Side-chain changes in a minibinder against a DUF6968 protein

The target is a DUF6968 domain-containing protein from Hyphomicrobiales: MVIATRVLKLRGDNAEIPIRIFAPVEAERSWECTFEIGWPQGVQRKRAAGADAVQALEFALRLIGTLLYSSDLHEAGRLMWDQPGRGYGFPVPNTIRDRLIGDDARLL

The starting design is a 72-residue minibinder: MSMSEEFESVFEEALRALRRRKAEGYTREVRERAFLLAYLADMYKIAGANPGPDEAGEILLRQVKEVYESLQ

Backbone model:
């Protein structure tokens, strides 16, 4: 069940990059939060694990940020939420906070 | 070996493998794995600092092993 969606866009042609977050579910020994990033080359589906649903969700948000900031589209300056250079509104691991741009760097 | 010691051991092996792969060329694949290791180190630290159930640590350990294997 999708519980949240954010649509990023590619600078220039405005191609959509949907990010879908699914409800955390209890697995054998942890909680898991699945998400999908709809890259132009194909959907990337990943999951984060946590001790409860809240932690799994938090870890998923940080994993999304990690994947966005490591992507070729970010490196090329093509990925945008509202405007280029403003960030995407997803947190990242503390050790890579120096990679945040725009509003992400100011507010996260 | 404790799970904390095992995570740190595998993480250090993954860092060594990452450095070797970076020396061969900093591709998108290598960059993603570098960011994933940073993510896993932080999440493991956060999970260990909280007094809740410890099952997340096992999943994070499995994930760091998967990153290490992908760098071989």
């Amino acid at each position: 069940m999708v519980i949240a969606t954010r649509v990023l866009k590619l600078r220039g042609d405005n191609a959509e990059i949907p990010i879908r977050i699914f409800a955390p579910v209890e697995a054998e020994r942890s909680w898991e939060c699945t998400f999908e990033i709809g890259w132009p080359q194909g959907v990337q589906r990943k999951r984060a694990a946590g001790a409860d649903a809240v932690q799994a969700l938090e870890f998923a948000l940080r994993l999304i940020g990690t994947l966005l900031y490591s992507s070729d589209l970010h490196e090329a300056g093509r990925l945008m939420w509202d405007q280029p250079g403003r960030g995407y509104g997803f947190p990242v691991p503390n050790t890579i906070r120096d990679r945040l741009i725009g509003d992400d760097a100011r507010l996260l | 070996m404790s799970m904390s010691e095992e995570f740190e051991s595998v993480f250090e092996e993954a860092l060594r493998a990452l450095r070797r792969r970076k020396a061969e060329g900093y591709t998108r694949e290598v960059r993603e794995r570098a960011f994933l290791l940073a993510y896993l180190a932080d999440m493991y630290k956060i999970a260990g600092a909280n007094p809740g159930p410890d099952e997340a640590g096992e999943i994070l350990l499995r994930q760091v092993k998967e990153v290490y294997e992908s760098l071989q």

Binder helix 2 lies across a target helix running from F59 to S70 and the neighbouring loop, P93 to I96. Binder F35 and Y39 reach both, with R31 toward one end of the patch and D42, M43 and I46 toward the other. Binder helix 3 meets the target around R29 and A49 to A51. All structures and binding outcomes here come from computation, and none has been measured.

The first variant combines L to Y at position 36 with Y to R at position 39, and is predicted to bind far worse than the start. Binder L36 only grazes the target helix, whereas Y39 lies against target F59, R62, L63 and P93 and hydrogen-bonds to the F59 backbone. The variant has no reliable pose, so its contacts cannot be read. A charge may be unwelcome where the ring sat, but the two changes cannot be separated here.

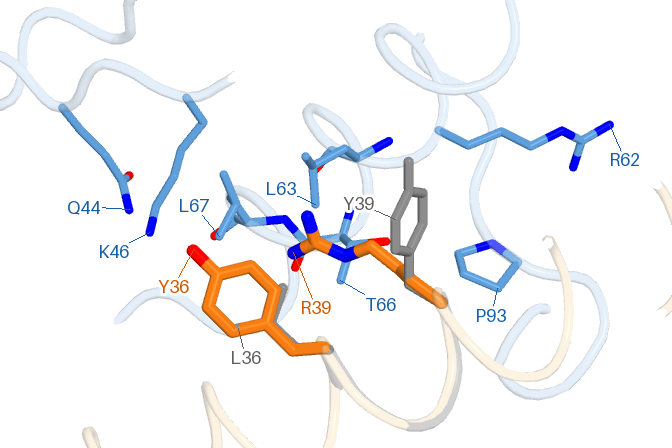
Y to R at position 39 and L to Y at position 36, overlaid on the earlier pose, with old side chains gray, new ones orange and target residues, including R62, L63, T66, L67 and P93, blue. Here and below, any dashes link polar atoms that lie close in one sampled model; the text counts only contacts that most of the models share.

Changing Q to N at position 63, in helix 3, leaves predicted binding about the same. The glutamine brushes target R47 and the shorter asparagine makes no lasting contact, so there seems little to lose.

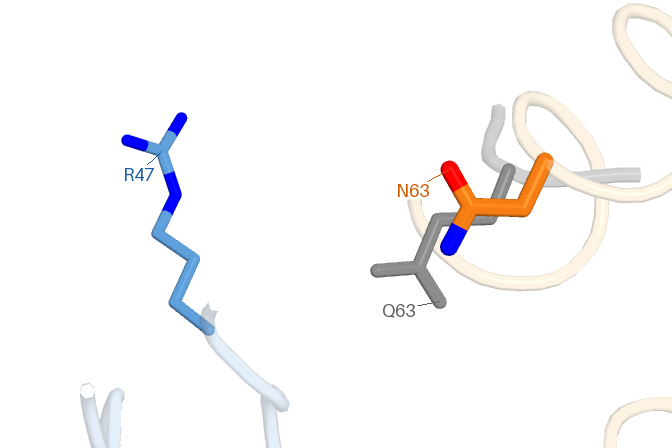
Q to N at position 63, beside target R47.

With E to D at position 55, the design is again predicted to bind about as well as the start. Glutamate rests against target R29. Aspartate keeps the negative charge but, one methylene shorter, hardly reaches it, which suggests that close packing here matters little.

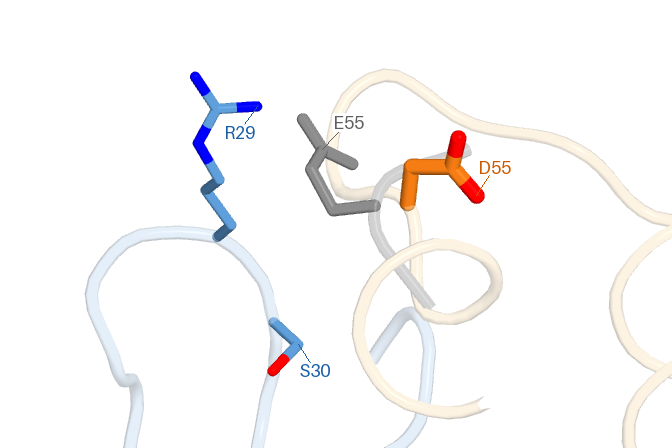
E to D at position 55, with target R29 and S30.

A variant with A to L at position 38 is predicted to bind better. This helix 2 alanine only skims target P93, T95 and I96. Leucine settles against T95 and I96, and a backbone hydrogen bond to T95 appears. The larger nonpolar side chain probably fills spare room beside the loop, and this becomes the best design so far.

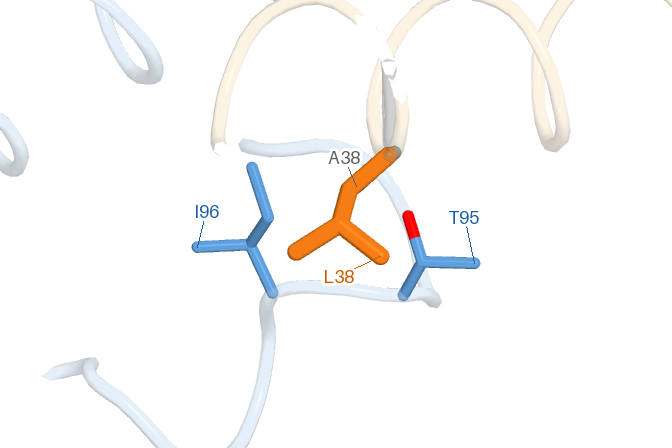
A to L at position 38, with target T95 and I96.

On that background, F to K at position 35 is predicted to bind far worse. The phenylalanine sits among target T66, Y69, S70, I96 and R99, and with lysine no dependable pose emerges. A flexible, charged chain is presumably a poor substitute for a ring in this partly nonpolar pocket, especially near an arginine.

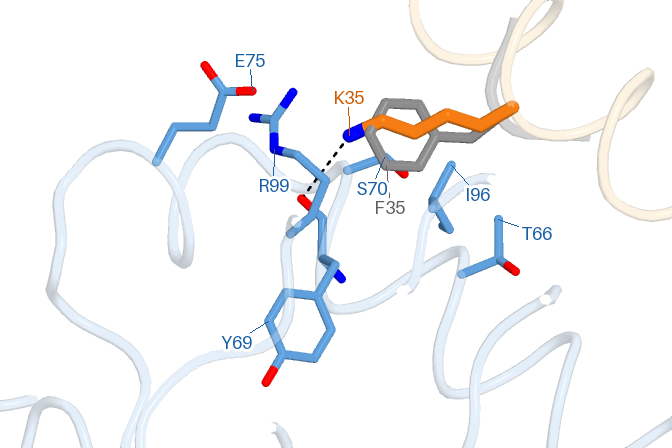
F to K at position 35, with target T66, Y69, S70, E75, I96 and R99.

Pairing R to S at position 28 with G to S at position 48 gives a variant predicted to bind better. Binder R28 leans on target D72, which serine scarcely reaches, and position 48 has no stable target contact either way. Elsewhere, binder M43 gains target P93. Replacing glycine might steady helix 2, but the contacts offer no clear explanation and neither change can take the credit alone. Both are carried forward with L38.

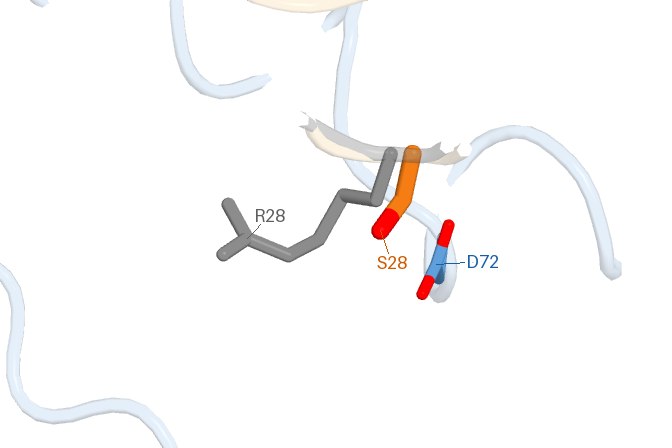
R to S at position 28, near target D72.

The next variant has F to L at position 35 and A to L at position 56, and is predicted to bind worse than the best design so far. L35 keeps target S70, I96 and R99 but loses T66 and Y69. L56 adds target A49 to the G50 and A51 that alanine touched, while binder I59 loses A49. Binder M43 also leaves target P93, and binder R62 comes near the like charge of target R29. An underfilled pocket, a displaced helix 3 or both could be responsible.

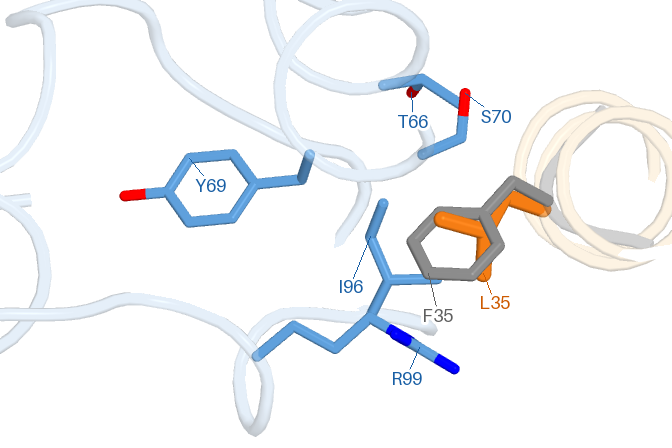
F to L at position 35, with target T66, Y69, S70, I96 and R99.

Together, E to P at position 24 and E to A at position 55 make predicted binding worse. Position 24, in helix 1, has no regular target partner before or after. A55 still touches target R29, though without a complementary charge. Binder F11 gains target T95, and binder I59 loses target A49. Proline may distort the helix, or the lost charge may matter, and this pair cannot tell us which.

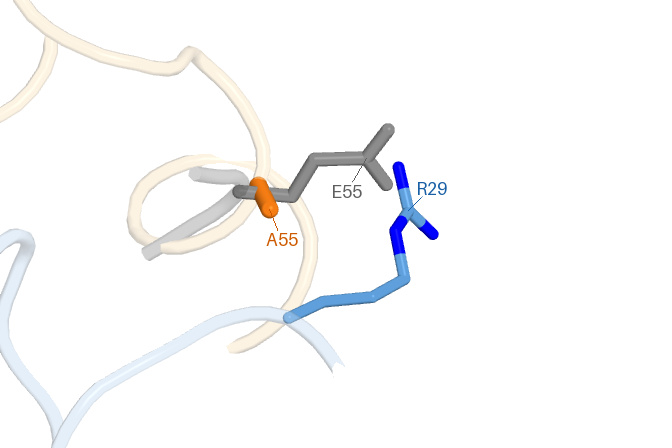
E to A at position 55, beside target R29.

With P to V at position 51, the design is predicted to bind far better. The proline, at the end of helix 2, makes no persistent contact, whereas valine rests on target A51. In helix 3, I59 gains target G50 and A51 and E58 gains target R29, although binder R31 gives up its packing on target S70. Valine offers a nonpolar surface and restores a backbone NH, and may let the neighbouring helix seat more closely. V51 joins the best design so far.

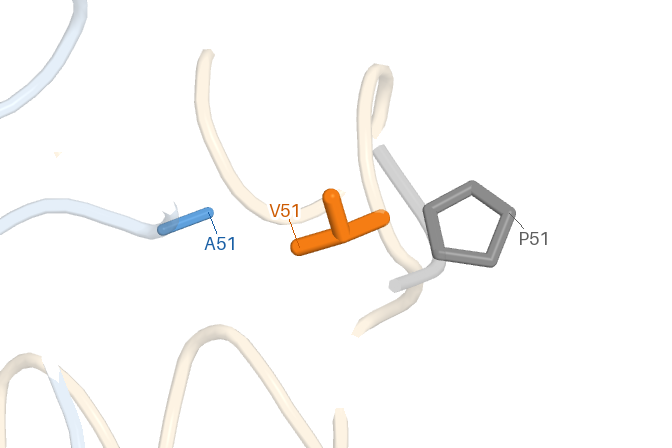
P to V at position 51, with target A51.

Combining R to K at position 31 with Y to R at position 39 yields a variant predicted to bind far worse. Binder R31 hydrogen-bonds to the target S70 backbone and forms a salt bridge with target D72, and lysine trades both for a bridge to target E75. R39 keeps the hydrogen bond to the target F59 backbone but no longer packs against target F59 or R62. Binder A47 loses F59 too, and binder R62 loses its hydrogen bond to target R47. Both variants containing R39 fare badly, perhaps because it brings positive charge near target R62, but neither isolates it.

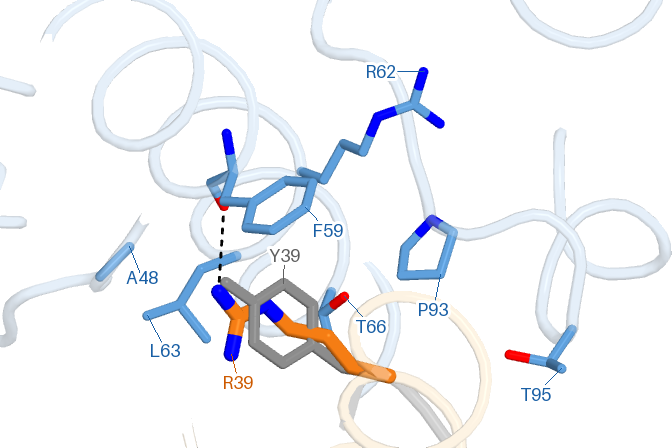
Y to R at position 39, with target residues including F59, R62, L63, T66 and P93.

Changing I to V at position 59 makes no real difference to predicted binding, and isoleucine stays. Valine covers the same target residues, S30, A49, G50 and A51, and binder Q63 adds a hydrogen bond to the A49 backbone. Either branched, nonpolar side chain appears to suit this patch of small residues.

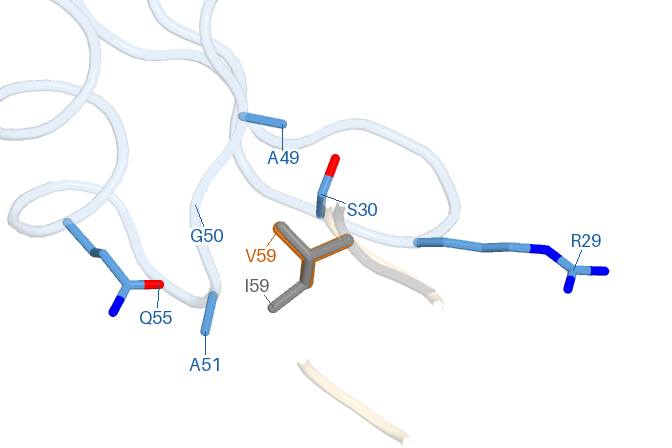
I to V at position 59, with target residues including S30, A49, G50 and A51.

The variant with F to I at position 35 is predicted to bind worse. Like leucine, isoleucine retains target S70, I96 and R99 but misses T66 and Y69. Binder Y39 also loses packing on target F59 and T66, as does binder R62 on target R47. New contacts from binder S28 to target D72 and binder D42 to target T95 evidently do not compensate. As a single change, this suggests that the pocket needs the reach and flat face of the ring as well as hydrophobicity.

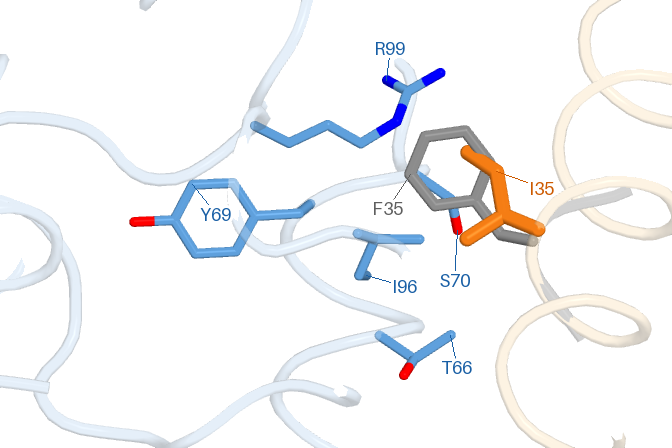
F to I at position 35, with target T66, Y69, S70, I96 and R99.

When R to Q at position 31 accompanies I to N at position 59, the design is predicted to bind far worse. Glutamine keeps the hydrogen bond to target S70 but cannot form the salt bridge with D72. The polar asparagine only brushes target S30 and A49, leaving G50 and A51. Between these sites, binder L38 loses its hydrogen bond to target T95 and its packing on I96, and binder Y39 loses target T66. Weakening both ends may loosen the whole interface, though each change's share is unknown.

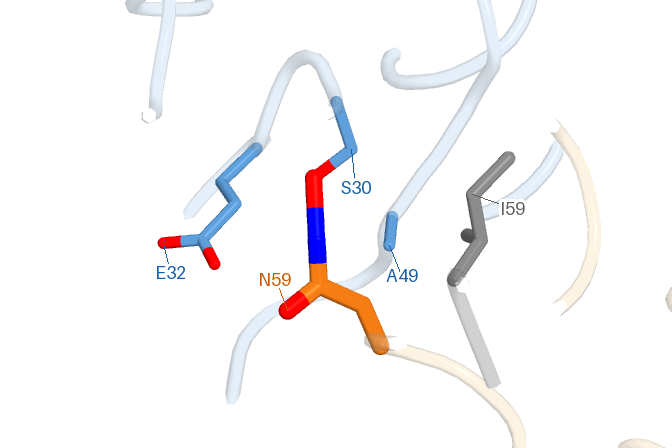
I to N at position 59, with the earlier binder overlaid on the new pose, near target S30, E32 and A49.

Predicted binding is essentially unchanged by E to R at position 24. Neither side chain holds a contact with the target, which probably explains why reversing the charge is tolerated. The change is not kept.

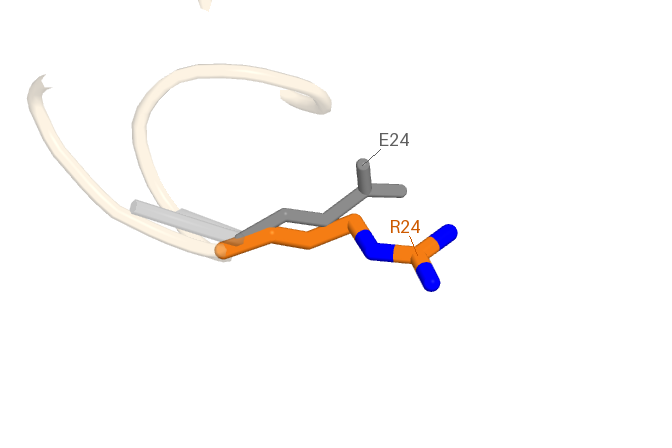
E to R at position 24, with no target residue near enough to draw.

On its own, L to Y at position 36 is predicted to bind about as well as the best design so far, so leucine remains. Glancing contacts with target L63, T66 and L67 become firmer packing on L63, and binder Q63 gains a hydrogen bond to the target A49 backbone. This tolerance points to R39 as the likelier problem in the first variant, although the background has since changed.

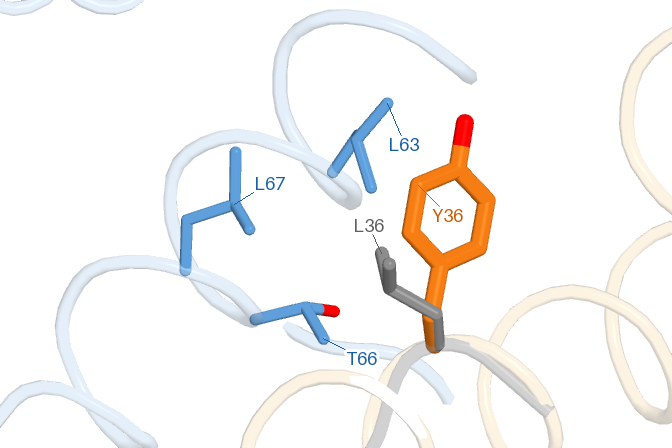
L to Y at position 36, with target L63, T66 and L67.

With M to L at position 43, the variant is predicted to bind worse. Methionine spans target F59, R62 and P93, while leucine reaches only F59. Binder Y39 loses packing on target F59 and T66, and binder A47 loses F59, although binder D42 gains target T95. The longer, unbranched methionine probably fits between the target helix and loop in a way that leucine cannot without disturbing its neighbours.

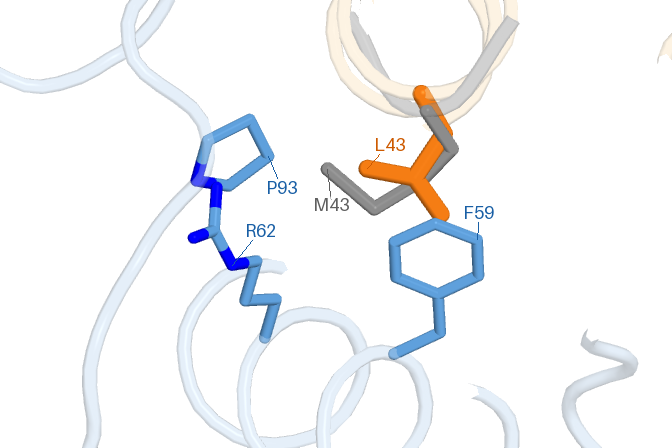
M to L at position 43, with target F59, R62 and P93.

The best design overall, predicted to bind far better than the start, carries R to S at position 28, A to L at position 38, G to S at position 48 and P to V at position 51: MSMSEEFESVFEEALRALRRRKAEGYTSEVRERAFLLLYLADMYKIASANVGPDEAGEILLRQVKEVYESLQ

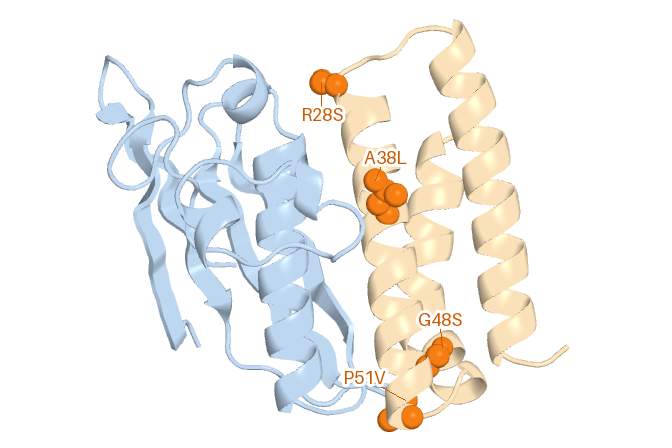
The final complex, with the target pale blue, the binder pale orange and side chains that differ from the start as orange spheres.

Against this target, the predictions favor a largely nonpolar face on binder helix 2: phenylalanine at 35 to reach target T66 and Y69, leucine at 38 against target T95 and I96, and tyrosine at 39 with methionine at 43 around target F59, R62 and P93. They also favor valine over proline at 51, and isoleucine or valine at 59, over the small target residues around A51. Polar contacts border this face in the model, with binder R31 meeting target S70 and D72, binder D42 the target N94 backbone, and binder R62 target E32 and R47, though none of the three is varied alone. The serines at 28 and 48 are supported only as a pair.

Binder positions 24, 36, 55 and 63 each tolerate the single change tried there. The predictions argue against lysine or an aliphatic side chain at 35 and leucine at 43. Less certainly, because the evidence comes from paired changes, they also disfavor arginine at 39, a polar residue at 59, proline at 24 and giving up the arginine at 31.